Scientist: A tryptophan on a helix stands out at this site on the target, an LXG domain-containing protein from Streptococcus, possibly just one domain of it. Our binder is a nanobody.

The target sequence is: MSDASLRASVQKNEALKSKYQSVQNSIAWNGLSTKRGLASANALVDKCKDYLDKIDGNDGYGYLSNFRDKLSTDYETLKGYRDFVRDSNKAFMAMYEELGNHITALNSAISRDKNAYNKGKKFWERI

The starting nanobody is: QVQLQESGGGLVQAGGSLRLSCAASGSTSSIFVMGWYRQAPGKEREFVAGITNGGNPGYADSVKGRFTISRDNAKNTVYLQMNSLKPEDTAVYYCAVLLKSRGGFYPREEESYDYWGQGTQVTVSS

The two are predicted to dock like this:
Amino acid sequence: MSDASLRASVQKNEALKSKYQSVQNSIAWNGLSTKRGLASANALVDKCKDYLDKIDGNDGYGYLSNFRDKLSTDYETLKGYRDFVRDSNKAFMAMYEELGNHITALNSAISRDKNAYNKGKKFWERI
Amino acid sequence: QVQLQESGGGLVQAGGSLRLSCAASGSTSSIFVMGWYRQAPGKEREFVAGITNGGNPGYADSVKGRFTISRDNAKNTVYLQMNSLKPEDTAVYYCAVLLKSRGGFYPREEESYDYWGQGTQVTVSS
């Protein structure tokens, strides 16, 4: 490849790396910071399940059937929200890791192209 | 189990600089975030800065532009370079680590951090 093509490749890949790092930073520090949402949702889901199990585990609580049915509906709704938040967080972390793999590949390509460009050059000519 | 050892605290004049270090030892392969919190007398402990294992830093607004966090993954050590120090920066500074979680990550949330250092005092005189 020519010196001009190598310089253009390095510039393109450095720009793309910077863009990917910006997305990673946003995921890590701005996008995943769902303050207290998941921990609180887990605790409430677990508590609702515990109450349902207690009611269902004792035939003497049959008079609570309307309350039990409403609690079961609310439990399923809360569980759906918790599962959505959990699954969304997992997807963002998978994207973070995938971006990391792409950045590693870009670093290798940048290093390779810089080495090819710099071969035989004086320090003030290198990139 | 992870053990944390802070160093680099001390007394400095306003406008000065300090560099804090925190070395992690033990079961360090799962560390995702290494971070710094601080607690001034009579105040709640607050996030200062953190850095992921991929080198992505995050800062509290009050220190952005003055503090720089960096990480040496080979040494499992995080550094906090604190420049342009103000009396308001006076606090005990705590190192903390957040282990990688399959359920997501909340690096600005104090309760998400799994292990804490004993703290190092930073005092900025006017």

How do they meet?

Colleague: All structures and binding effects here are computed from a model's assessment of the interface, not measured. Numbering runs sequentially along each chain, without an antibody scheme. That tryptophan, W29, is surrounded by binder V33, F47, P107 and R108. CDR2 hydrogen-bonds to target Q24 and Y96, while CDR3 covers the target's S33 to K35 loop and reaches its helical N89, M93 and E97. The best design so far is the reference for each mutant.

Scientist: What about P to N at position 57 in CDR2, with Y to D at position 106 in CDR3?

Colleague: Predicted binding is reduced. Binder P57 only grazes the target, whereas Y106 lies against target S33, T34 and L38 and hydrogen-bonds to N89. Losing that ring is a plausible cause, but the mutant cannot be placed reliably.

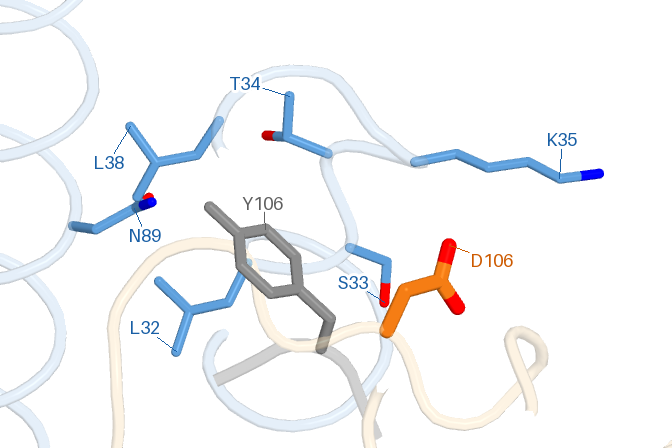
Y to D at position 106, overlaid on the reference pose near target S33, L38 and N89, with the old side chain gray, the new orange and the target blue. Throughout, dashed lines are the polar contacts of just the one model drawn; some don't hold up in repeat predictions, and the text doesn't count them.

Scientist: And N to L at position 56 in CDR2, with K to I at position 100 in CDR3?

Colleague: That comes out behind in the prediction. Binder N56 hydrogen-bonds to target Q24 and Y96, and binder K100 forms a salt bridge with target E97. Hydrocarbon side chains can do neither, though where this mutant sits is uncertain.

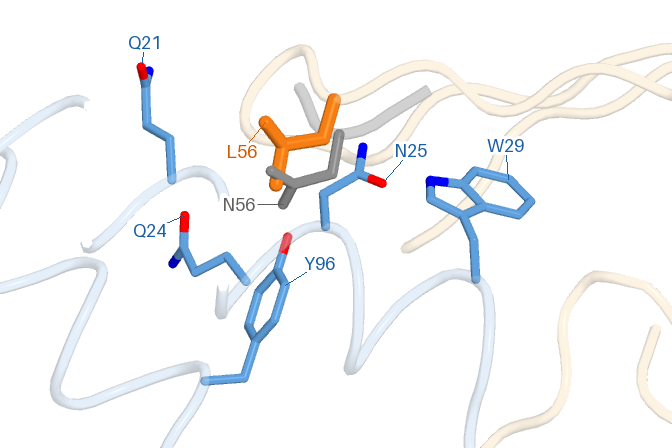
N to L at position 56, with target Q24, N25, W29 and Y96.

Scientist: What does G to R at position 54 in CDR2 do?

Colleague: Predicted binding is improved, making this the reference. The glycine hardly reaches target Y96, while arginine rests against target Y96 and G100 and forms a salt bridge with E97. Its length and positive charge seem to suit this helix. Binder Y106 also trades target L38 for K35.

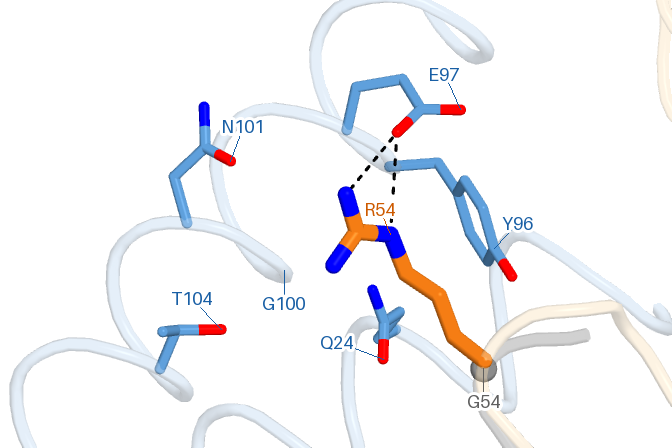
G to R at position 54, with target Y96, E97 and G100.

Scientist: How about G to Q at position 58 in CDR2, with R to I at position 108 in CDR3?

Colleague: They are predicted to destabilize the complex greatly. Binder R108 lies against target W29 and hydrogen-bonds to its backbone, a bond isoleucine's side chain cannot make. Glutamine may also crowd W29, which glycine just brushes. With no dependable pose, both remain guesses.

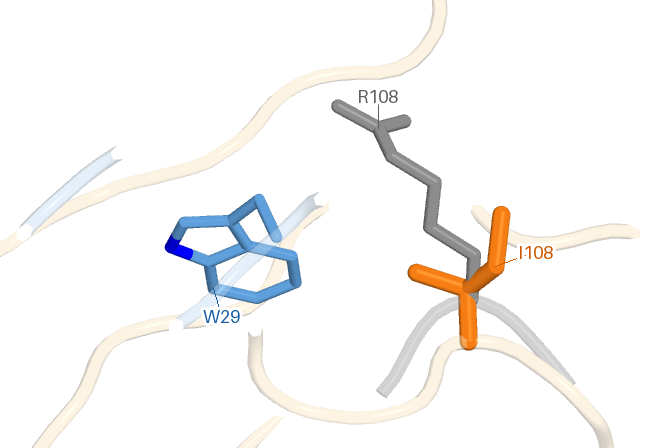
R to I at position 108, overlaid on the reference pose beside target W29.

Scientist: And R to D at position 54, with Y to N at position 106?

Colleague: Predicted binding is sharply reduced. Aspartate would put a negative charge where arginine pairs with target E97, and asparagine lacks the ring that covers target S33 to K35. Either could matter, and the new contacts are unresolved.

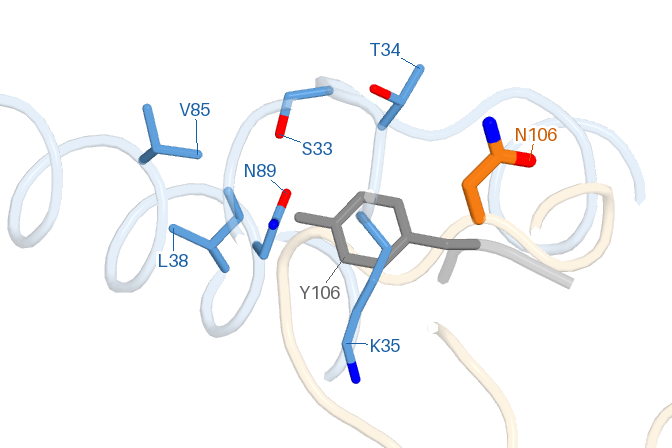
Y to N at position 106, overlaid on the reference pose near target S33, T34, K35 and N89.

Scientist: What about N to D at position 56 alone?

Colleague: It comes out far behind in the prediction, with no reliable placement. Aspartate keeps asparagine's shape but swaps its hydrogen-bond donor for a negative charge. I infer that the niche beside target Q24, N25 and Y96 suits a neutral amide.

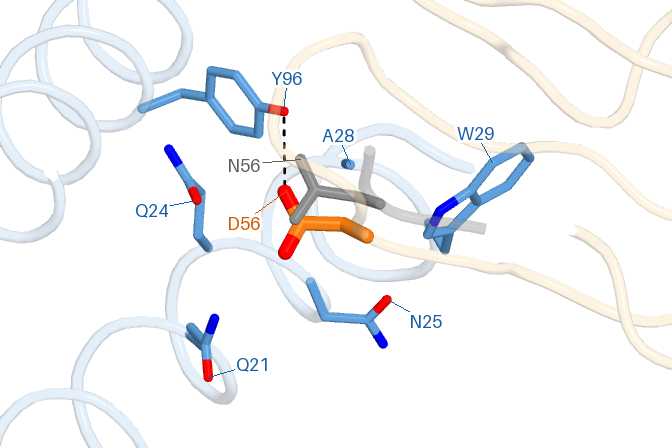
N to D at position 56, with target Q24, N25 and Y96.

Scientist: In CDR3, what of E to Y at position 109, with S to Q at position 112?

Colleague: Predicted binding is reduced. Tyrosine still touches target T34 and K35, but loses glutamate's hydrogen bonds to T34 and the backbone of K35 and R36. Binder Q112 finds no lasting partner, and binder K100 loses its salt bridge. Packing apparently does not replace those polar contacts.

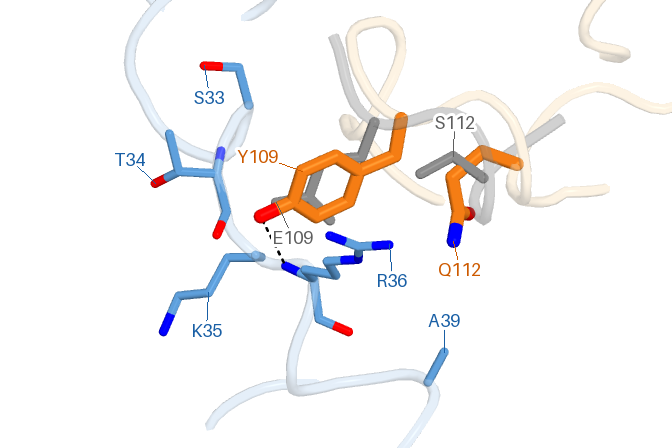
E to Y at position 109 and S to Q at position 112, with target T34, K35 and R36.

Scientist: And G to Y at position 104, with F to Y at position 105, also in CDR3?

Colleague: The pair is predicted to stabilize the complex and joins the reference. Binder Y104 reaches target L38, where glycine offered little contact. Binder Y105 keeps target M93, exchanges I27, A28 and Y96 for L32, and adds a backbone hydrogen bond with N89. Binder F32 and P107 also close onto target L32. Better coverage of these leucines may explain the gain, but neither mutation is isolated.

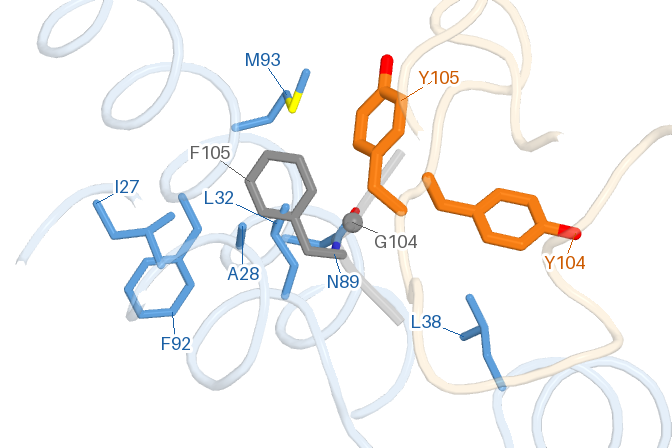
G to Y at position 104 and F to Y at position 105, with target L32, L38, N89 and M93.

Scientist: What about R to L at position 54, with R to H at position 108?

Colleague: This mutant comes out behind in the prediction. In the current reference, binder R54 hydrogen-bonds to target T104 and the G100 backbone, and binder R108 to target S33 and the W29 backbone. The replacements retain only packing, leucine on Y96 and histidine on W29. Arginine's long reach and donor groups are probably missed.

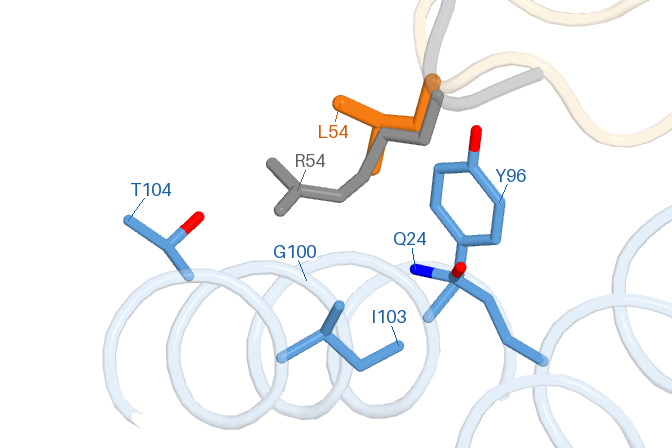
R to L at position 54, with target Y96, G100 and T104.

Scientist: And R to D at position 54, with Y to F at position 106?

Colleague: Predicted binding is greatly reduced, and no trustworthy pose emerges. Phenylalanine could in principle preserve tyrosine's packing against target T34, L38 and N89, whereas aspartate cannot donate arginine's hydrogen bonds. That points toward position 54 without clearing position 106.

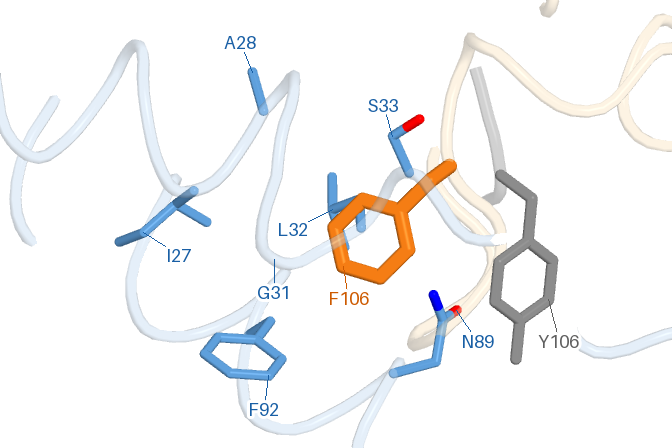
Y to F at position 106, overlaid on the reference pose near target L32, S33 and N89.

Scientist: How does N to P at position 56 fare, with Y to I at position 106?

Colleague: It comes out far behind in the prediction. Proline lacks the amide that bonds to target Q24 and Y96, and could disturb the backbone hydrogen bond with W29. Branched isoleucine may fit poorly where the flat ring lies. The mutant's position is too uncertain to tell.

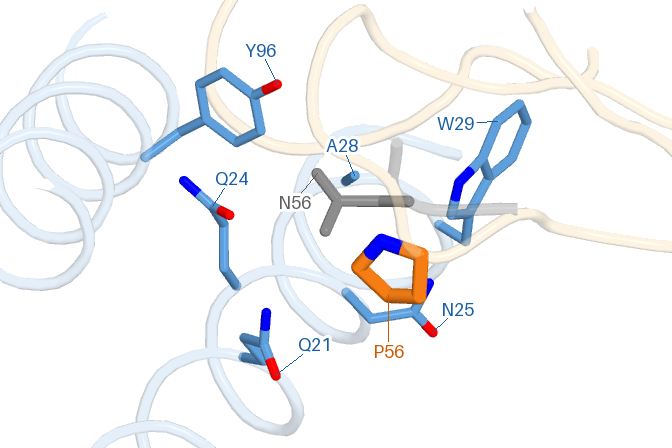
N to P at position 56, overlaid on the reference pose near target Q24, W29 and Y96.

Scientist: What about N to D at position 53 in CDR2, with Y to E at position 104?

Colleague: That comes out ahead in the prediction and becomes the reference. Binder D53 keeps the hydrogen bond to target Y96, while binder E104 gives up target L38 for a salt bridge with R86. Binder K100 also gains contact with target M93. The new charge pair is a likely contributor, although the mutations share the credit.

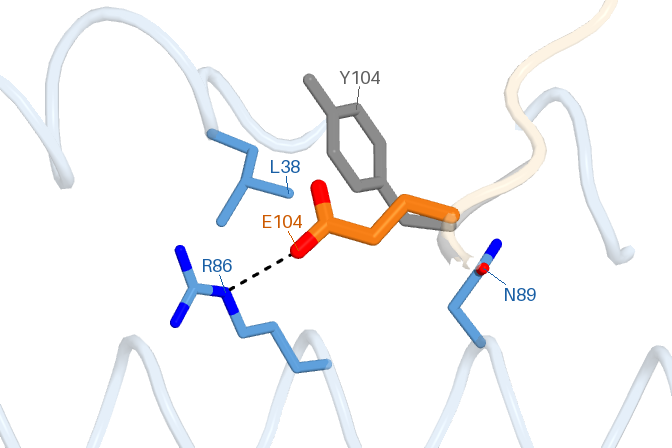
Y to E at position 104, with target L38, R86 and N89.

Scientist: And I to Y at position 51, with G to P at position 58, both in CDR2?

Colleague: They are predicted to destabilize the complex severely. Both original residues merely skim target W29, and the mutant has no clear placement, so contacts do not explain it. A bulky ring or rigid proline might distort the loop.

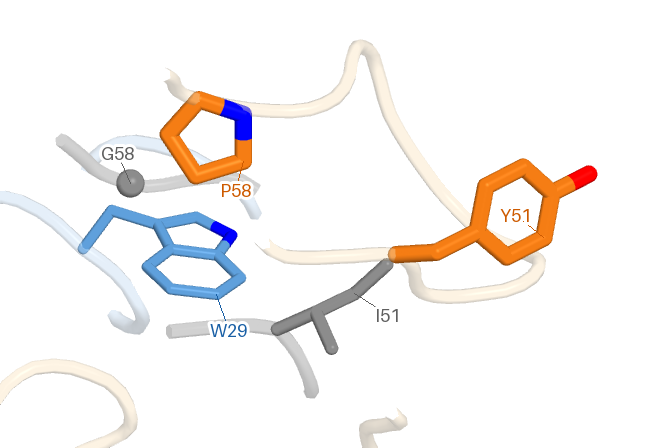
I to Y at position 51 and G to P at position 58, with target W29.

Scientist: What does Y to V at position 113 in CDR3 do?

Colleague: Predicted binding is reduced. Tyrosine only brushes target W29, and valine makes no persistent contact. Elsewhere, binder F32, T52 and K100 lose packing against target L32, Y96 and M93 respectively, though binder R54 regains its salt bridge. The tyrosine may support the surrounding loops.

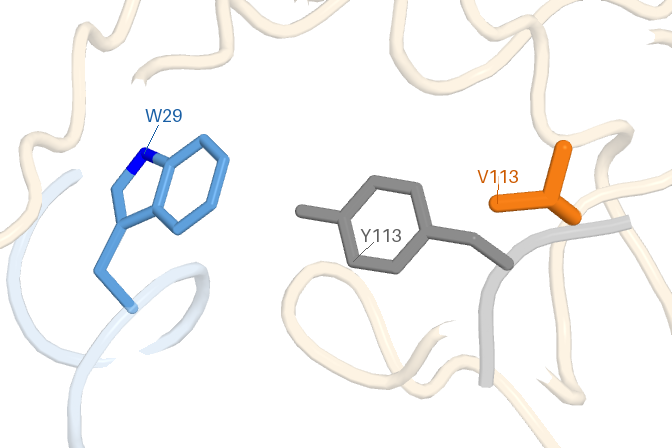
Y to V at position 113, with target W29.

Scientist: And Y to S at position 105, with Y to E at position 106?

Colleague: The mutant falls far behind in the prediction. The two rings cover target L32, M93, L38 and N89, while neither replacement holds a contact. The binder shifts, and its V33 leaves target W29. Small or charged side chains seem ill suited to this largely hydrophobic patch.

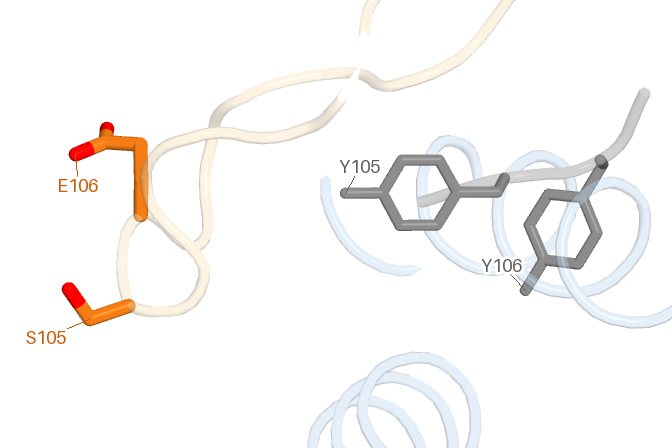
Y to S at position 105 and Y to E at position 106, with the reference binder overlaid on the mutant's pose.

Scientist: What about G to A at position 58, with Y to L at position 113?

Colleague: Predicted binding is reduced. Alanine makes fuller contact with target W29 than glycine does, but leucine loses tyrosine's light touch there, and binder R108 stops packing against target S33. Since valine alone at position 113 also falls behind, alanine need not be responsible.

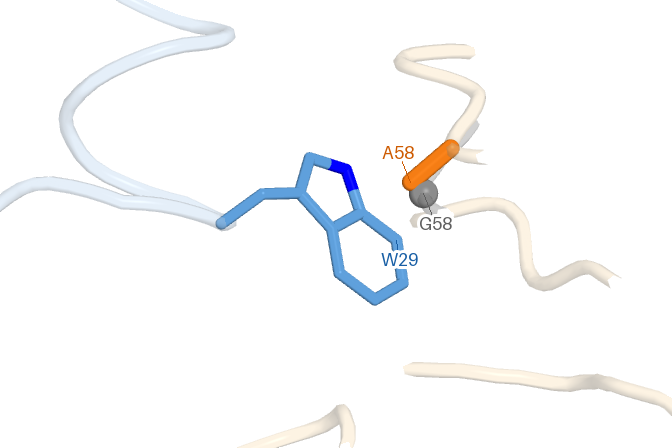
G to A at position 58, with target W29.

Scientist: Which design is best overall?

Colleague: The one carrying N to D at position 53, G to R at position 54, G to E at position 104 and F to Y at position 105. It comes out far ahead of the start in the prediction, with moderate confidence in its interface.

Its sequence is: QVQLQESGGGLVQAGGSLRLSCAASGSTSSIFVMGWYRQAPGKEREFVAGITDRGNPGYADSVKGRFTISRDNAKNTVYLQMNSLKPEDTAVYYCAVLLKSRGEYYPREEESYDYWGQGTQVTVSS

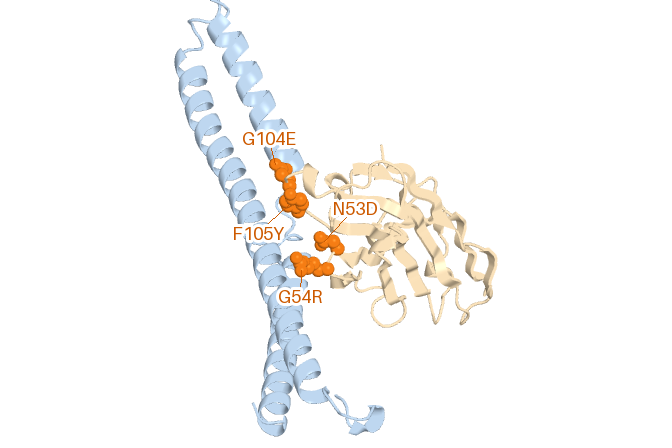
The whole final complex, with the target pale blue, the binder pale orange and side chains that differ from the start as orange spheres.

Scientist: So what does this target want from a binder?

Colleague: The predictions favor enclosing target W29 with binder V33, F47, T52 and P107, plus an arginine at position 108 that bonds to its backbone. Around target Y96, they favor hydrogen-bonding side chains at binder positions 52 and 53, a long, positive arginine at 54 and a neutral asparagine at 56. Single mutations support those last two.

Binder F32, Y105 and Y106 supply rings for the patch formed by target L32, L38 and M93. At its edges, binder K100 and E104 complement target E97 and R86. The predictions disfavor aspartate at binder position 56 and a smaller aliphatic residue at 113. On the weaker evidence of paired mutations, they also argue against an acid at 54, losing the rings at 105 and 106, replacing R108 or E109, and adding bulk or rigidity at 51 and 58.